Reshaping a nanobody against a mycobacterial nuclear transport factor 2 family protein

The target was a nuclear transport factor 2 family protein from Mycobacterium, with this sequence: MSELLTDDMEFDLSDGNPDVPSIIGRDNVLDAVQTSVAGAKTVHQVHTPEFDLHGDEASVIWAVQERVVWDNGTSLTAFGHYHDRWVHVAGQWKISALRLTHLVMDFG

The starting binder was a nanobody (VHH), with this sequence: QVQLQESGGGLVQPGGSLRLSCAASGDISNSYLLGWYRQSPGKQRELVATITNGRITNHVYSVKGRFTISRENAKNAWYLQMNSLKPEDTGVYYCHAASIYRSSSWGQGTQVTVSS

This is the structural model for those sequences.
Amino acid sequence: MSELLTDDMEFDLSDGNPDVPSIIGRDNVLDAVQTSVAGAKTVHQVHTPEFDLHGDEASVIWAVQERVVWDNGTSLTAFGHYHDRWVHVAGQWKISALRLTHLVMDFG
Amino acid sequence: QVQLQESGGGLVQPGGSLRLSCAASGDISNSYLLGWYRQSPGKQRELVATITNGRITNHVYSVKGRFTISRENAKNAWYLQMNSLKPEDTGVYYCHAASIYRSSSWGQGTQVTVSS
């Protein structure tokens, strides 16, 4: 999983949090995701990628459905998109940027 | 939504120290980033320091070596230790908690004044 991410990748969360800067760096992104779902059961389903290739770069948009149920009984069901930027580095394609946008967020 | 309240601000002479505290009304264990921001007179709000749940810290260059952020998850609190204070550190300091799945939470602010 971490081998699919560049060392200096960016995770942009500004759709829901316009004042919060992007998370920079693979380890920081993995830590943020783990923290956010700690103690939770999660299902993330991604579908129907749309690709736009330009040489050693690609833009990809995935439809996503998210379900998160935390230990304290709260939950989220959400629908939106992952907007990826991929780069071709040393014979491998890796994600260099990720932006999450939401169309629907249903909290329980 | 978590409510945040800063404390510990005040008037201090240059070279002095202050410790700011942020108390949260609820559980912060799923907030991936806790922080302190400041707004000086006539300027935009700027990031001062952040800390992750794994206690990885980041500080703006102007405060490195002088300010230290820390967190205490069991108390739903985090802190900014401010040493070697300078007049340019004057401003309103805000605590902040970020989540991937909901809007950020902000405190109301506490005034820090560094003046001789």

Residues are numbered sequentially along each chain, not by an antibody scheme. The site centred on a target helix bearing A32, T35, S36 and V37, flanked by loop residues L13, N17 and I23 and strand residues W70 and L76. All of the binder's complementarity-determining regions (CDRs) touched the helix, with N30 in CDR1 hydrogen bonding to the target backbone at T35, S36 and A38.

All structures were computed, and each change in binding is a prediction from the modelled interface, not a measurement. Every trial mutated the current lead, initially the starting binder, and was compared with it.

Trial 1 made the CDR1 mutation S29→R, which was predicted to improve binding. The serine had only grazed target T35, whereas arginine lay against target A38 and formed a salt bridge with target D71. A long, positively charged side chain probably suited this position because it could reach an acidic loop that serine could not. This variant became the current lead.

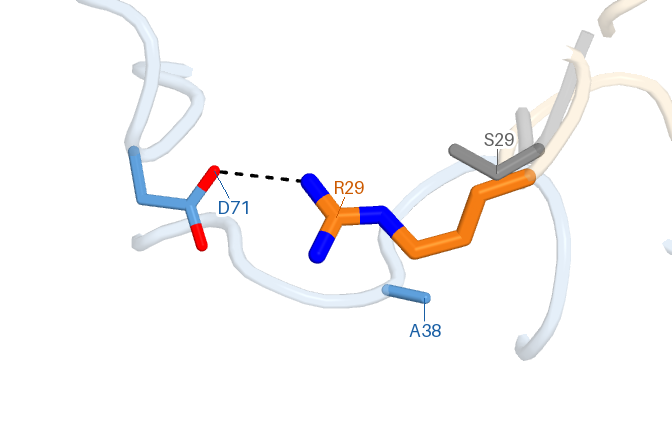
S29→R near target A38 and D71, with the old side chain in gray, the new one in orange and target residues in blue. In every panel, a dashed line is a polar contact in that particular model; the text counts only contacts that most of the models share.

In trial 2, Y32→I/Y101→R/S103→P was expected to help. In CDR1, isoleucine kept the tyrosine's contacts with target L13, I23, A32 and T35 and added S36. In CDR3, Y101 had rested against target residues including V37, E66, W70 and L76 while hydrogen bonding to H44. Arginine preserved these interactions and added a salt bridge to target E66 and a hydrogen bond to S36. Proline at 103 settled against target F107, which serine had hardly reached. This trial could not apportion the credit, and all three mutations were carried forward.

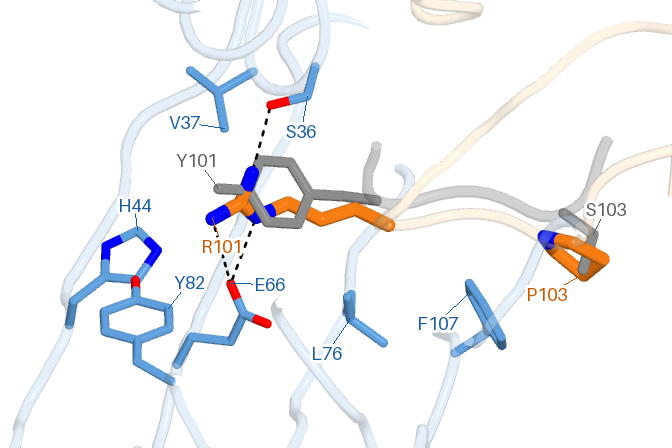
Y101→R and S103→P with target S36, V37, H44, E66, L76, Y82 and F107.

Trial 3 introduced G54→P in CDR2 and was predicted to impair binding severely. The glycine had sat at the edge of target D31, but the variant could not be placed reliably on the target. Proline restricts the backbone and has no amide hydrogen to donate, so it may have distorted the loop. The current lead was kept.

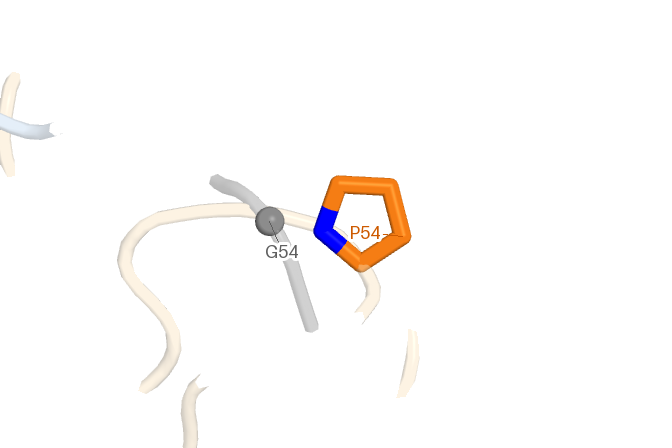
G54→P, with no target residue near enough to be drawn.

The pair in trial 4, N53→D/P103→T, was expected to hurt. Aspartate in CDR2 leaned on target T35 as asparagine had, but threonine in CDR3 lost the proline's contact with target F107 and found no stable replacement. That loss could explain the result, as could a negative charge placed near target D31. Neither mutation was retained.

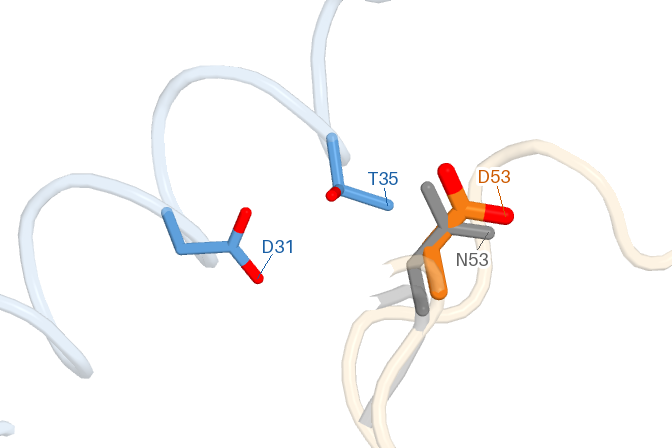
N53→D with target D31 and T35.

For trial 5, G54→F/R102→T, the prediction was a large impairment of binding. In the current lead, R102 of CDR3 lay against target W70 and hydrogen bonded to T74. The variant had no dependable bound structure, so new contacts could not be read. Phenylalanine may have crowded CDR2, or threonine may have been too short to stand in for arginine. Both were dropped.

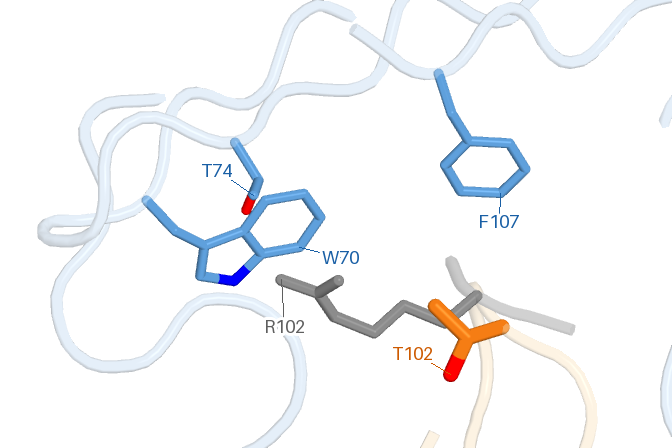
R102→T with target W70, T74 and F107.

Trial 6 tested N53→S, and binding was predicted to improve. Serine kept the asparagine's contact with target T35 and added hydrogen bonds to both T35 and D31. Nearby, binder L33 gained contacts with target L13 and I23. A short, uncharged hydroxyl side chain apparently fitted the polar face of the helix better than an amide did, and the mutation joined the current lead.

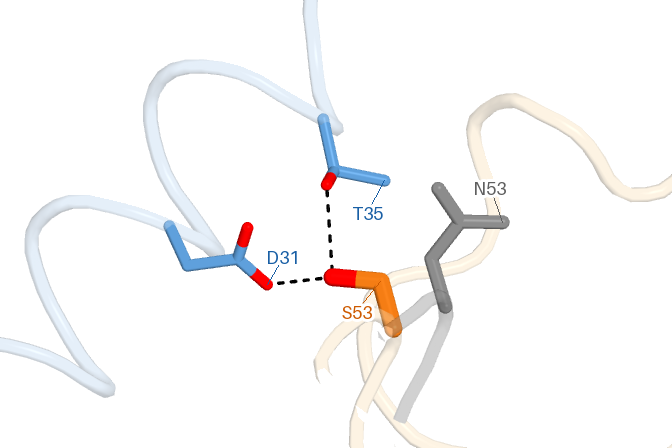
N53→S with target D31 and T35.

L33→Y in CDR1, the mutation of trial 7, was expected to hurt. Leucine had sat against target L13, P21 and I23. Tyrosine kept these contacts, reached target V20 and hydrogen bonded to the backbone of P21 and S22. However, binder I32 lost target I23, and binder H96 lost target N17. The larger ring may have made its contacts at its neighbours' expense, a reminder to look beyond the mutated residue. Leucine stayed.

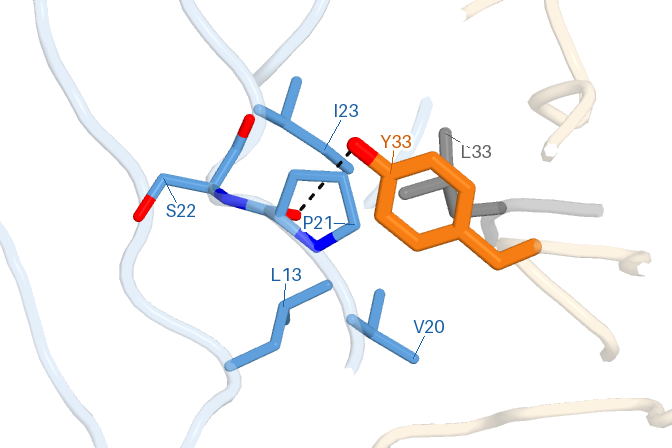
L33→Y with target L13, V20, P21, S22 and I23.

Trial 8 combined G54→A/S99→M/R101→Y and was predicted to impair binding greatly. Alanine lost the backbone hydrogen bond that glycine now made to target D31, while methionine in CDR3 kept the serine's backbone bond to target N17. Tyrosine spread toward target H102 and M105 but exchanged the E66 salt bridge for a hydrogen bond. Binder I32 and L33 also lost contact with target I23. With several possible causes, none could be singled out here, and the set was discarded.

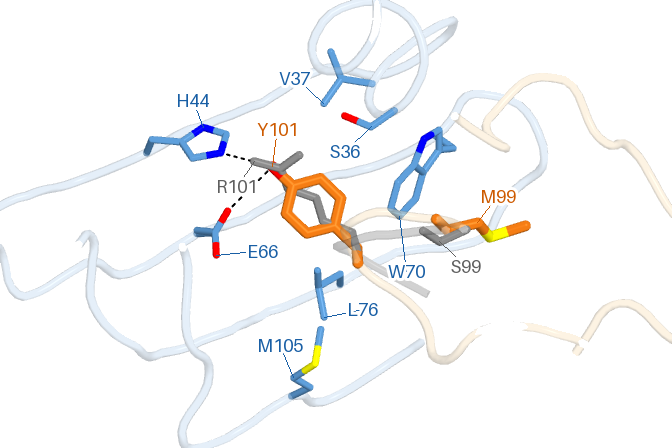
R101→Y and S99→M with target S36, V37, H44, E66, W70, L76 and M105.

In trial 9, R102→L alone was expected to hurt badly. Leucine turned to target F107, giving up the arginine's contacts with W70 and T74. The effects spread, as binder N30 lost its hydrogen bond to the backbone of target S36 and binder G54 lost its bond to target D31. Arginine's long stem and polar tip probably helped to position the whole binder, and it was kept.

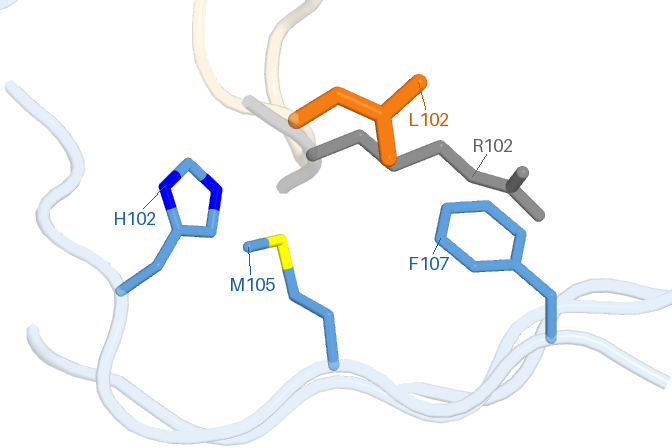
R102→L with target H102, M105 and F107, the old binder superimposed on the new pose.

A large impairment of binding was predicted for I32→F/S104→Y in trial 10. Phenylalanine still touched target L13, I23 and A32, but no longer T35 or S36. In CDR3, serine had hydrogen bonded to target N17 and the backbone of G16, whereas tyrosine made no lasting contact. Binder L33 also came away from target L13 and I23. Either ring may have been too bulky for its place, and neither was adopted.

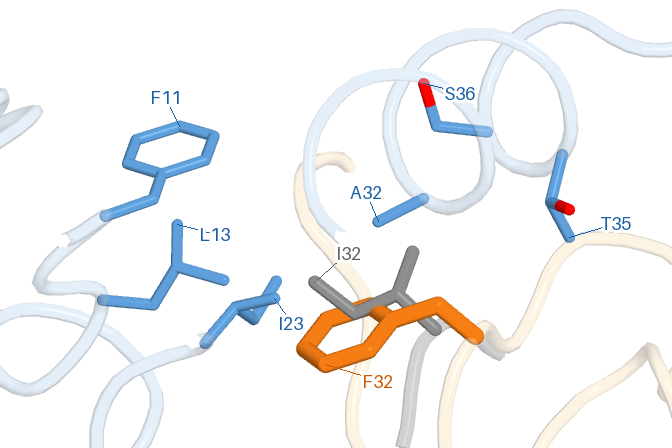
I32→F with target F11, L13, I23, A32, T35 and S36.

Trial 11, S53→H/A98→N/R101→V, was expected to hurt considerably. Histidine kept the hydrogen bond to target T35 but lost the one to D31. In CDR3, asparagine gave up the alanine's contact with target N17 and merely brushed L13 and V20. Valine touched target W70 and L76 but could not replace arginine's polar bonds to S36, H44 and E66. Each mutation removed an interaction, so all may have contributed. The current lead stood.

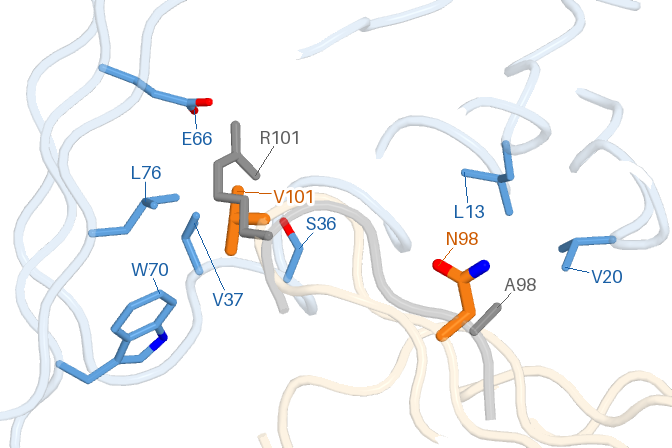
R101→V and A98→N with target L13, V20, S36, V37, E66, W70 and L76.

With N30→Q/G54→H/I56→R in trial 12, binding was predicted to be strongly impaired. The asparagine had hydrogen bonded to target W70 and to the backbone of T35, S36 and A38, while glutamine, just one carbon longer, scarcely met T35. In CDR2, histidine hydrogen bonded to target D31, and arginine formed a salt bridge with it where isoleucine had only skimmed target N28. Binder R29 meanwhile lost its salt bridge to target D71. Disruption of CDR1 plausibly outweighed the new bonds, although no mutation was isolated. None was carried forward.

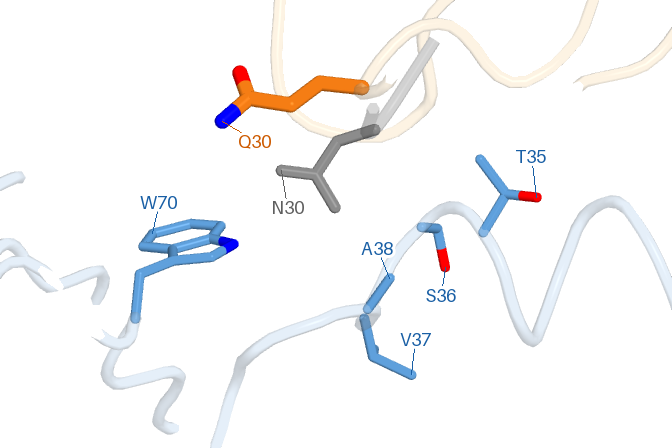
N30→Q with target T35, S36, V37, A38 and W70.

Trial 13 made R101→Y on its own, which was predicted to impair binding sharply. Tyrosine hydrogen bonded to target H44 and E66 and covered V68, W70, L76, H102 and M105. Yet the salt bridge to target E66 and the hydrogen bond to S36 disappeared, and binder L33 lost target L13 and I23. This pocket seemed to favor a flexible, positive side chain over broad aromatic contact. The result supported a role for arginine in trial 2 and could account for much of trial 8. R101 remained.

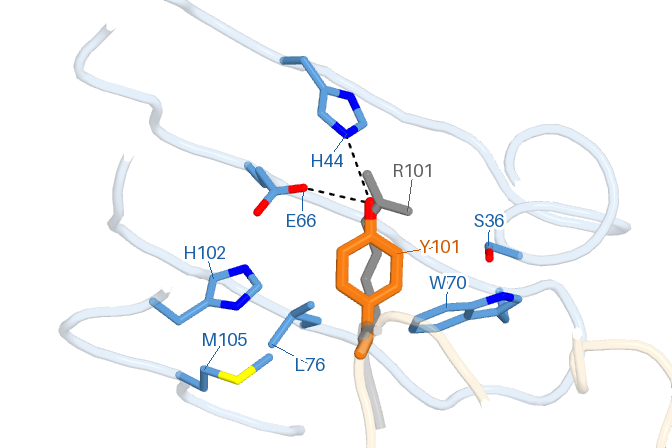
R101→Y with target S36, H44, E66, W70, L76, H102 and M105.

G54→A by itself, in trial 14, was expected to leave binding about the same. The backbone hydrogen bond to target D31 gave way to a faint contact, and binder L33 lost target L13, with little apparent cost. The position evidently tolerated a methyl group, so alanine was an unlikely main cause of the trial 8 result. The current lead did not change.

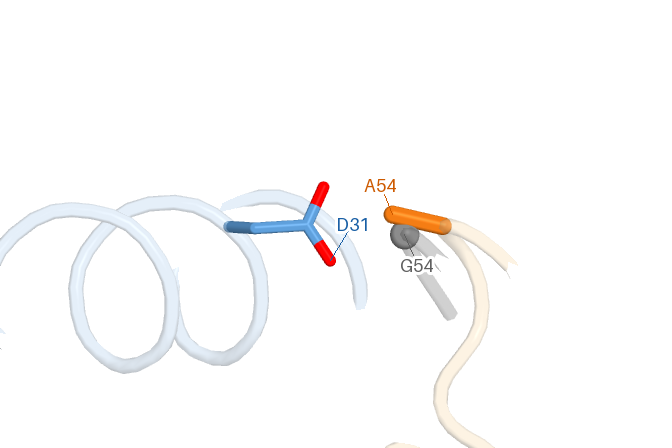
G54→A with target D31.

Trial 15 made T50→A in CDR2, and this was expected to hurt a great deal. Threonine had rested on target P21, whereas alanine held no consistent contact. Binder R55 and I56 gained backbone bonds to target D31, but binder R29 lost its salt bridge and N30 lost its bonds to the backbone of target T35 and S36. Such distant changes suggested that T50 helped to set the binder's angle of approach, and threonine was kept.

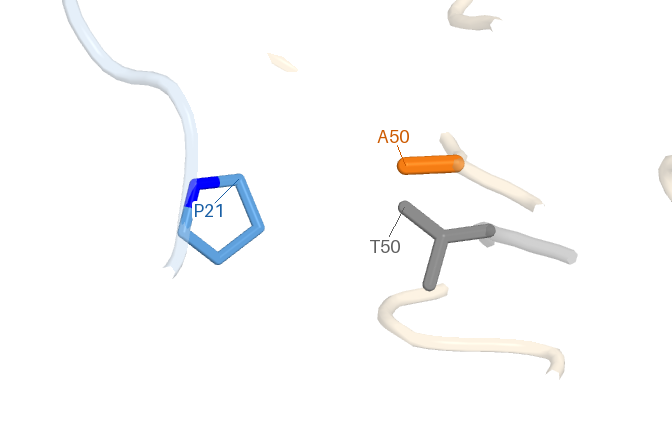
T50→A with target P21.

In trial 16, G54→A/I56→T was predicted to improve binding. Alanine now lay against target D31 while preserving the backbone hydrogen bond. Threonine turned isoleucine's marginal contact with target N28 into close packing and a hydrogen bond, and binder T52 also bonded to that residue. Since alanine alone had been neutral, the gain probably came from placing a hydroxyl beside the target's amide, perhaps with alanine's support. Both mutations entered the current lead.

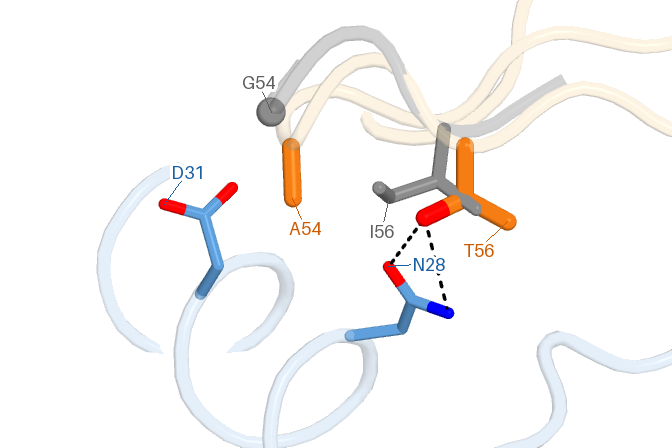
G54→A and I56→T with target N28 and D31.

R29→T, tested in trial 17, was expected to hurt. Threonine lost the salt bridge to target D71 and, like the original serine, only grazed T35. Neighbouring binder N30 also lost its hydrogen bonds to target W70 and the S36 backbone. As in trial 1, reach and positive charge appeared to matter here, so arginine was retained.

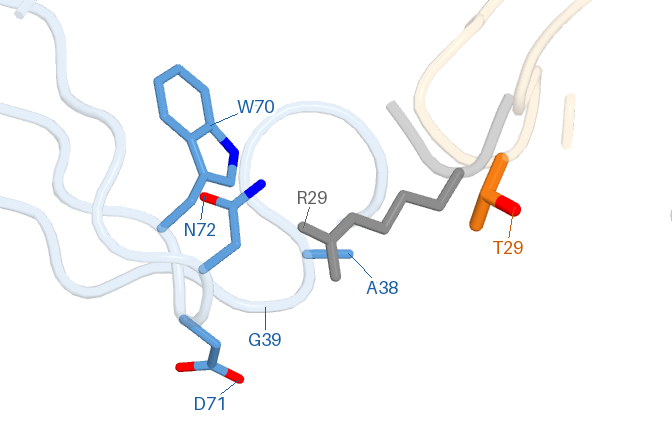
R29→T with target A38, G39, W70, D71 and N72.

The best design overall came from trial 16 and carried S29→R/Y32→I/N53→S/G54→A/I56→T/Y101→R/S103→P. It was predicted to bind far better than the starting nanobody, with a confidently modelled interface. Its sequence was: QVQLQESGGGLVQPGGSLRLSCAASGDIRNSILLGWYRQSPGKQRELVATITSARTTNHVYSVKGRFTISRENAKNAWYLQMNSLKPEDTGVYYCHAASIRRPSSWGQGTQVTVSS

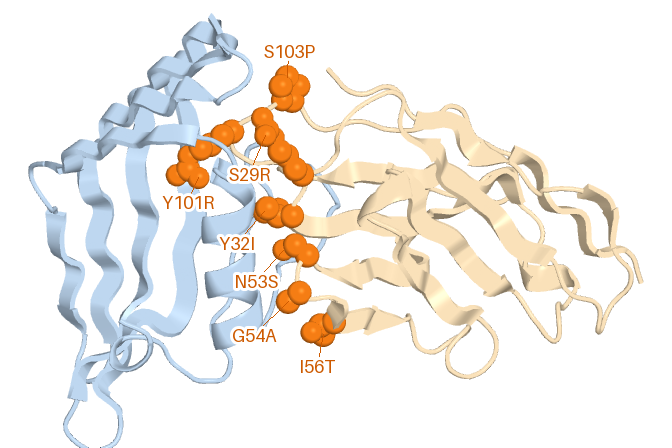
The whole final complex, with the target in pale blue, the binder in pale orange and side chains that differ from the start as orange spheres.

For this target, the predictions favored arginine at binder positions 29 and 101, paired with target D71 and E66, and at 102, against target W70 and T74. Along the target helix, they favored asparagine at binder position 30 and small residues in CDR2: serine at 53 for target D31 and T35, glycine or alanine at 54, and threonine at 56 for target N28. Moderately sized side chains, binder I32, L33 and T50, covered the hydrophobic patch of target L13, P21 and I23. Binder P103 met target F107 and binder S104 bonded to target N17, though neither position was varied alone.

The predictions argued against replacing those arginines, shortening T50, or placing proline at 54 or tyrosine at 33. Bulky residues at 32, 53, 54 and 104, aspartate at 53 and glutamine at 30 also fared poorly, but only in combinations. Throughout, the modelled interface favored side chains that matched the target's charge and available space without displacing their neighbours.